Designing a nanobody against the DNA-binding protein SSO0352

The target, SSO0352: MSTPNSYDDEELEELLRRKAAQEQKRIEEERKRKAELESQKESILRVILTPEARQRLTNIKLVKPEFAESLENQLIALAQSGRIKIPITDEELKQILEQISQQNRRDFKIQIRERGWK

The starting nanobody, numbered sequentially along its chain: QVQLVESGGGLVQAGASLRLSCAASGSFSSVIIVIMGWYRQAPGKQRELVAAIDSLSGDTNYADSVKGRFTISRDRAKNMVYLQMNSLKPEDTAVYYCNFEILKGNSFESSWGQGTQVTVSS

A model of the two together, with the target as the first chain:
Amino acid sequence: MSTPNSYDDEELEELLRRKAAQEQKRIEEERKRKAELESQKESILRVILTPEARQRLTNIKLVKPEFAESLENQLIALAQSGRIKIPITDEELKQILEQISQQNRRDFKIQIRERGWK
Amino acid sequence: QVQLVESGGGLVQAGASLRLSCAASGSFSSVIIVIMGWYRQAPGKQRELVAAIDSLSGDTNYADSVKGRFTISRDRAKNMVYLQMNSLKPEDTAVYYCNFEILKGNSFESSWGQGTQVTVSS
């Protein structure tokens, strides 16, 4: 049994090393891009929300991070549209949240009736 | 996805009152209601704004021809909008349409009802 061909092992190790380095570089650049976008989003939110509304959204993010992020994107779109006055107040944010909450209750009620819930 | 159904139209004499109602139903997932309003279209005329209400602030806007006679209001809990029409005139005869301007996800959409006929006889 002959020894493994050493130049084949070196070529494979170098290829794996380049792939790993390339992947690590890609991950690092994506992480930087995400951080920059989050910083920009935070700056926009400071302009479009009152301090009280911003605090409420931060509290929601601690409990429901995916919901809060979706809501942030909607609030930014709403503010940029020119259809409403900015900054969005805490009372207005509560009205949005109440609307969403009542819709969820309606959907639950419909499911109960369809399944014959008692 | 959001569906609007108007009610409360009919035939009345000049000087009478009517109250139009608009109920929203369907899927509201990721929906923010921005503006609710009433439009009308008389035969051979273009559809015109009658009244609108900002869903968040409650600020209202009225056509000059209806100021002081018509009142828009909303029920946030039920996603309903109303148009109280007082001192009706023959010139108010039209099909009245409910309209919601909504933000669904990141896209703005306009939802319209099928309309309710209001006829005011002299």

Every structure and binding outcome here was predicted by computation rather than measured.

1. What F28W produced was essentially unaltered predicted binding. Phe28, in the nanobody's CDR1 loop, lay against target Gln103, and the larger tryptophan ring did the same, while binder Ile33 stopped packing against target Gln99. The starting design remained the parent sequence, the one on which further variants were built.

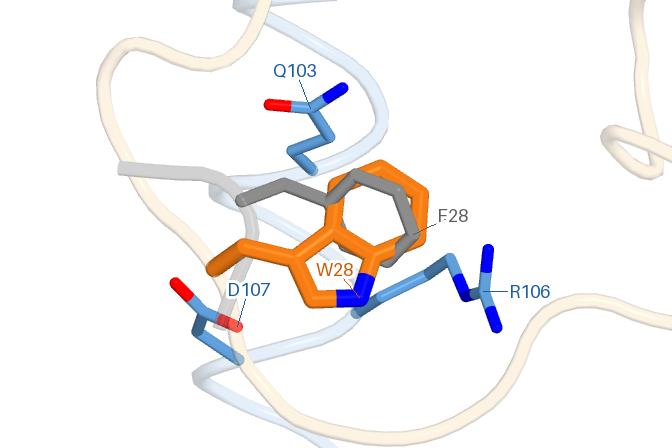
F28W near target Gln103, Arg106 and Asp107, with the old side chain gray, the new one orange and target residues blue. Throughout, dashed lines are the polar contacts of just the one model drawn; the text counts only contacts that most of the models share.

2. Here F28I/G105D lowered predicted binding. Binder Phe28 had rested on target Gln103, and Gly105 in CDR3 had made a backbone hydrogen bond to target Gln74. The variant could not be placed reliably and was dropped. Aspartate may have restricted a loop shape that glycine allowed, but neither mutation was tried alone.

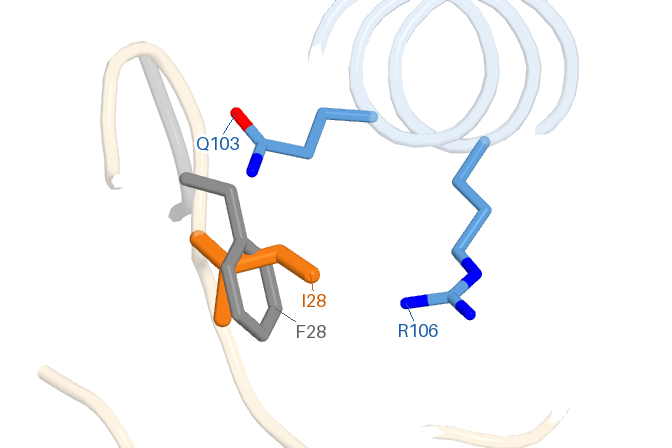
F28I beside target Gln103 and Arg106.

3. Following I33N/S57K/L103I, the complex was predicted to be less stable. In the parent sequence, CDR1's Ile33 met target Gln99 through packing and a backbone hydrogen bond, CDR2's Ser57 grazed target Glu92, and CDR3's Leu103 sat against target Gln74 and Leu78. Disturbed nonpolar packing was a plausible cause, though the variant gave no dependable model in which to check it.

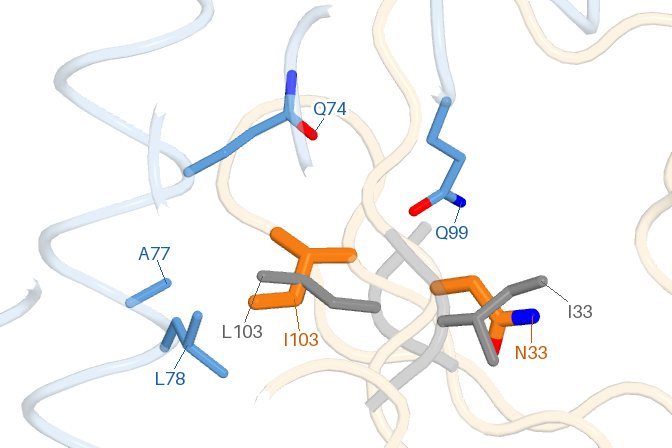
L103I and I33N with target Gln74, Ala77, Leu78 and Gln99.

4. All told, the S30N variant was predicted to bind much like the parent sequence, which stayed in place. Both serine and asparagine at this CDR1 position hydrogen-bonded to target Gln74 through the backbone, which probably explains why the side chain mattered little.

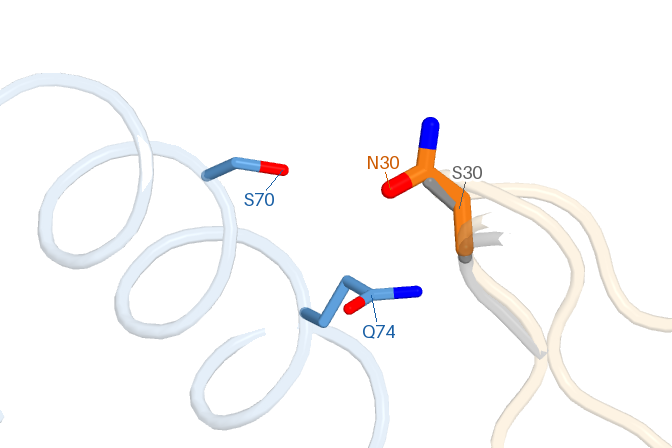
S30N near target Ser70 and Gln74.

5. V34L/E101W/F108W produced far weaker predicted binding, with no clear placement on the target. All three binder positions had met target Arg83: CDR3's Glu101 formed a salt bridge with it, while CDR1's Val34 and CDR3's Phe108 packed against it and target Leu78. Phe108 also covered target Ala77 and Ser81. Losing the charge pair and crowding this patch with bulky rings could both have contributed.

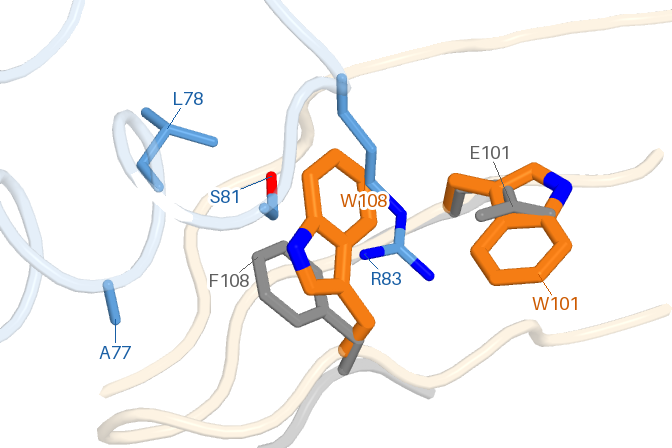
F108W and E101W laid onto the parent's pose, with target Ala77, Leu78, Ser81 and Arg83.

6. Here I32T sharply lowered predicted binding. Ile32 in CDR1 had nestled against target Gln74 and Ile96, and the variant found no convincing bound position. Threonine keeps the branched shape but is smaller and carries a hydroxyl, so the loss suggested that this spot needed a substantial hydrophobic side chain.

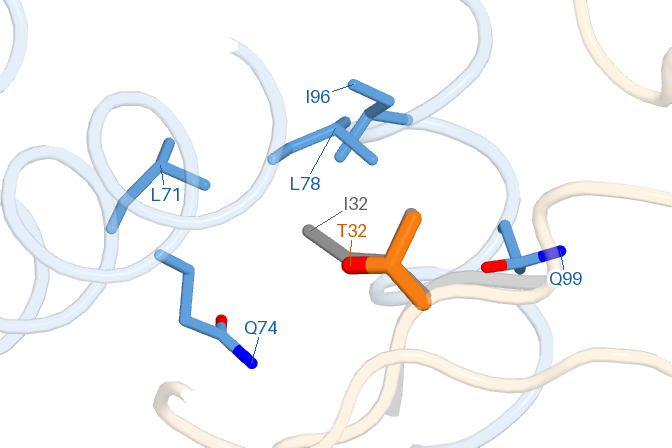
I32T overlaid on the parent's pose, among target Leu71, Gln74, Leu78, Ile96 and Gln99.

7. Following F28L/S30D/V34I, all in CDR1, the modeled complex was about equally stable. Each new residue took over its predecessor's job: Leu28 leaned on target Gln103, Asp30 kept the backbone hydrogen bond to target Gln74, and Ile34 packed against target Leu78 and Arg83. The mutations were tolerated but not carried forward.

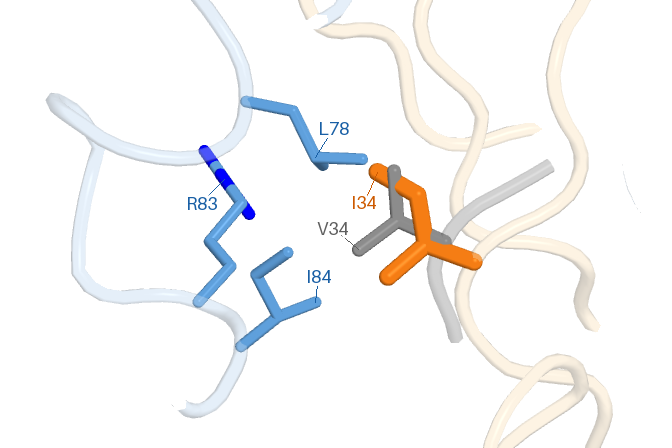
V34I with target Leu78, Arg83 and Ile84.

8. Overall, the L103Y variant was predicted to bind more weakly. Binder Leu103 had fitted against Gln74 and Leu78 on a target helix. Tyrosine's longer, rigid, polar-tipped side chain may have suited that space poorly, although its own contacts were too uncertain to read.

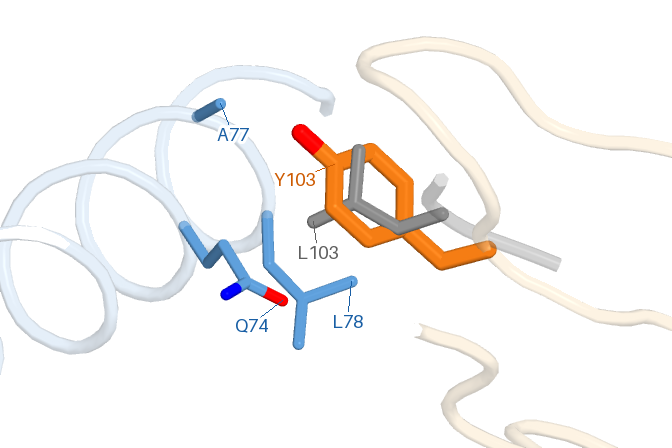
L103Y beside target Gln74, Ala77 and Leu78.

9. What L56H produced was much weaker predicted binding. Leu56 in CDR2 had made a hydrophobic contact with target Ile96, and with histidine no reliable arrangement emerged. As at binder position 32, a more polar residue seemed a poor partner for that isoleucine.

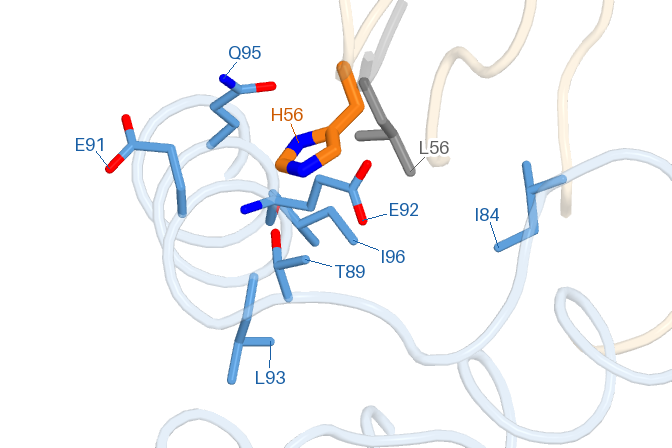
L56H laid onto the parent's pose, near target Ile84, Glu92, Leu93, Gln95 and Ile96.

10. Here I32K/K104L greatly reduced predicted binding and left the nanobody's placement uncertain. Lys104 in CDR3 had only brushed target Gln74, whereas binder Ile32 had packed against target Gln74 and Ile96. Given the I32T result, putting a charge at position 32 was the likelier cause, though the pair was not separated.

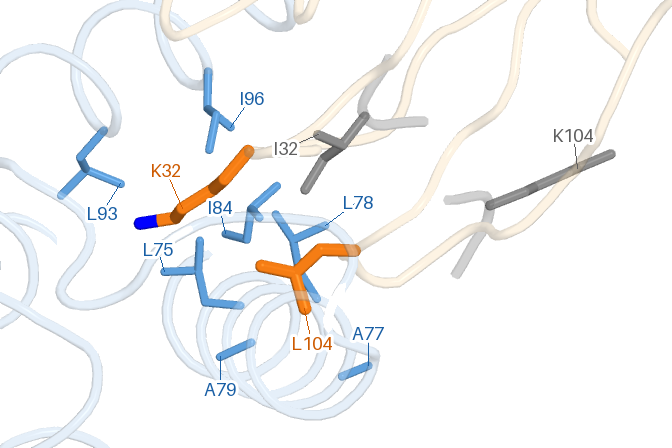
I32K and K104L overlaid on the parent's pose, with target residues including Leu75, Leu78, Ile84 and Ile96.

11. Following V31I, the complex was predicted to be about as stable as before. Val31 in CDR1 had made only glancing contact with target Gln99, while Ile31 formed a backbone hydrogen bond to target Gln103. The new bond brought no evident benefit, and the parent sequence was kept.

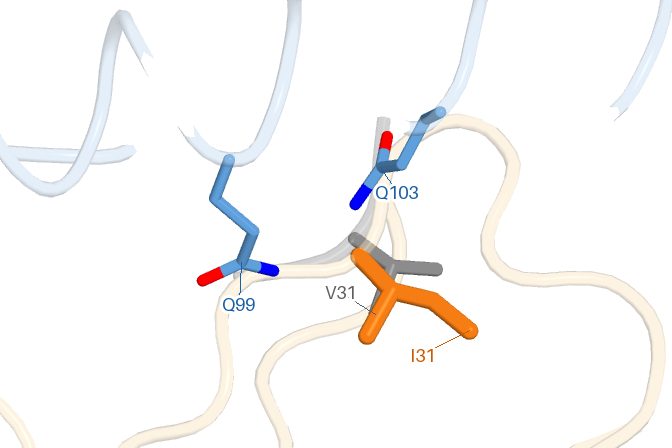
V31I with target Gln99 and Gln103.

12. All told, the S27P/V34D/N106Y variant was predicted to bind far more weakly, and it yielded no trustworthy complex. CDR1's Ser27 had lacked a steady contact, and CDR3's Asn106 had just skimmed target Asn73 and Gln74. Binder Val34 had packed against target Leu78 and Arg83, so burying an aspartate there may have been costly, but the proline or tyrosine could also have been responsible.

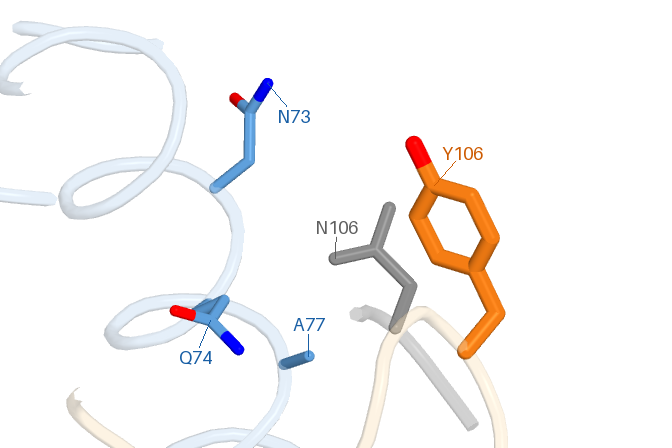
N106Y laid onto the parent's pose, beside target Asn73, Gln74 and Ala77.

13. I35H produced much tighter predicted binding. Ile35 in CDR1 had made no consistent contact, but histidine packed against Arg83 in a target loop and hydrogen-bonded to its backbone. Binder Leu56 also gained packing against target Ile84. Histidine offers both a flat face and hydrogen-bonding nitrogens, which probably let it engage the arginine's side chain and main chain together. This variant became the parent sequence.

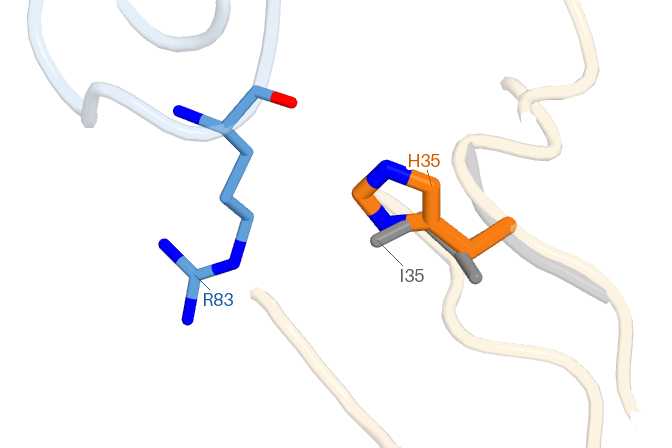
I35H next to target Arg83.

14. Here S30G/N106L raised predicted binding. Binder Leu106 packed against target Asn73 and Gln74, which asparagine had hardly reached. Binder Gly30 kept the backbone hydrogen bond to target Gln74, while neighboring Val31 lost one to target Gln99. The added packing seemed the likelier source of the gain, but the mutations came together, and both joined the parent sequence.

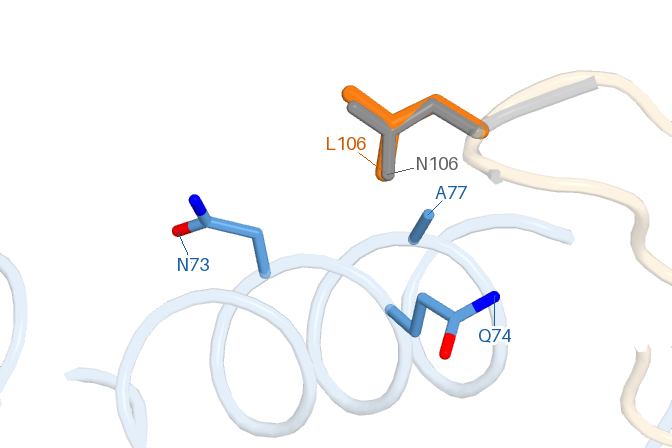
N106L with target Asn73, Gln74 and Ala77.

15. Following F108Y, the modeled complex was less stable. The binder's tyrosine hydrogen-bonded to target Ser81 and to the backbone of target Ala77 and Leu78. It still packed against target Leu78, Ser81 and Arg83, though no longer Ala77, and binder Ile32 gained packing against target Leu78. These contacts did not readily explain the loss; perhaps stripping water from the hydroxyl cost more than its bonds repaid. Phenylalanine stayed.

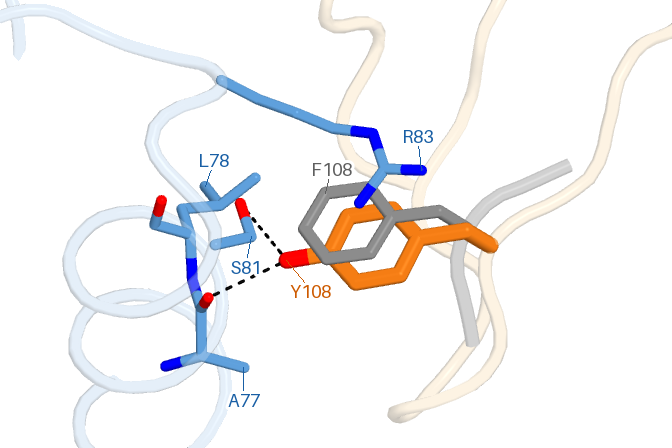
F108Y among target Ala77, Leu78, Ser81 and Arg83.

16. Taken together, the V31I/V34I/D54S variant was predicted to bind more strongly, and it became the parent sequence. Binder Ile34 rested on target Leu78 as valine had, and CDR2's position 54 made no steady contact before or after. Binder Phe28, Gly30 and Ile31 gained backbone hydrogen bonds to target Gln103, and binder Ser55 gained a hydrogen bond to target Gln99. In exchange, binder Gly30 and Ile32 let go of target Gln74, and binder Ile33 stopped packing against target Gln99. CDR1 appeared to have resettled, but no single mutation could take the credit: V31I alone, and V34I in other company, had made little difference to the starting design.

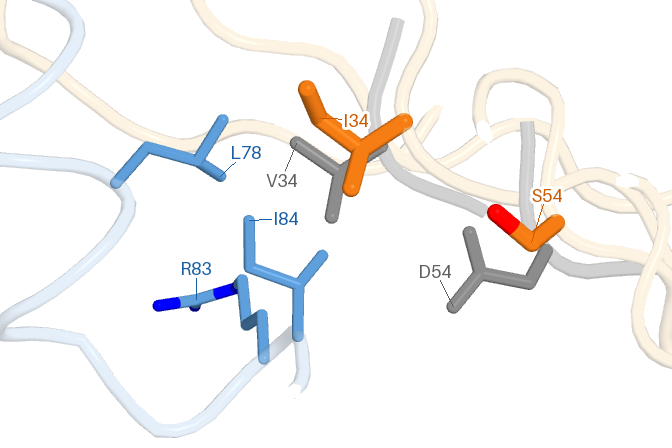
V34I and D54S with target Leu78, Arg83 and Ile84.

17. What I33V/E101Q produced was far weaker predicted binding, without a well-defined complex. Binder Ile33 had bonded to target Gln99 through its backbone, which valine could in principle also do. Binder Glu101 had packed against target Arg83 and formed a salt bridge with it. Glutamine keeps the size but loses the charge, making it the stronger suspect, though it was not tested alone.

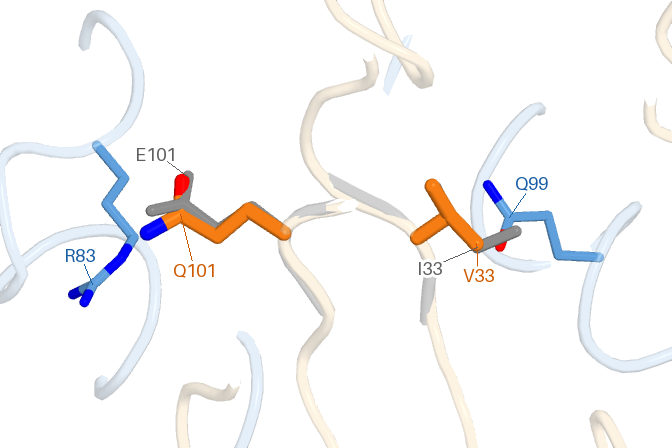
E101Q and I33V overlaid on the parent's pose, with target Arg83 and Gln99.

18. Here I32N steeply lowered predicted binding. Binder Ile32 had still been resting on target Ile96, and the asparagine variant could not be positioned with confidence. The result echoed the threonine and lysine variants, again pointing to a need for hydrophobic contact.

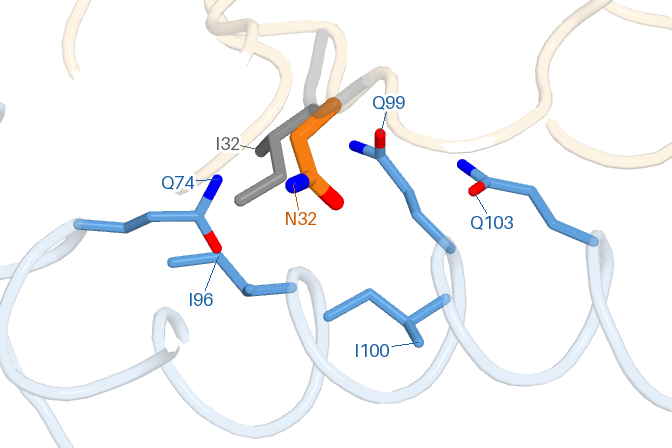
I32N laid onto the parent's pose, among target Gln74, Ile96, Gln99, Ile100 and Gln103.

The best design was variant 16, which carried S30G/V31I/V34I/I35H/D54S/N106L relative to the start. It was predicted to bind far better than the starting nanobody, and its interface was modeled with confidence.

Its sequence: QVQLVESGGGLVQAGASLRLSCAASGSFSGIIIIHMGWYRQAPGKQRELVAAISSLSGDTNYADSVKGRFTISRDRAKNMVYLQMNSLKPEDTAVYYCNFEILKGLSFESSWGQGTQVTVSS

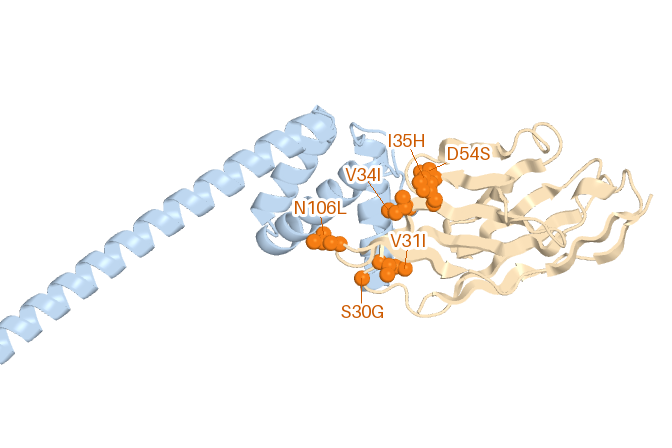
The whole final complex, with the target pale blue, the binder pale orange and side chains that differ from the start as orange spheres.

Against this target, the predictions favored hydrophobic side chains along the helices. Binder Ile32 and Leu56 covered target Ile96, binder Ile34 and Phe108 met target Leu78, and binder Leu103 and Leu106 lay against target Gln74. At the target's loop they favored polar partners, above all binder His35, which engaged Arg83 and its backbone. The binder's acidic Glu101 and Asp59 paired with target Arg83 and Lys85, respectively, although Glu101 was only mutated in combination and Asp59 never was. Target Gln99 and Gln103 were held largely by the CDR1 backbone, and binder positions 28, 30 and 31 each accepted more than one side chain.

The predictions argued most clearly against polar residues at binder positions 32 and 56, and also against tyrosine at 103 or 108. Combined mutations suggested, less firmly, keeping position 34 nonpolar, 101 negatively charged and 105 a glycine. Extra hydrogen bonds alone were no guarantee of better predicted binding.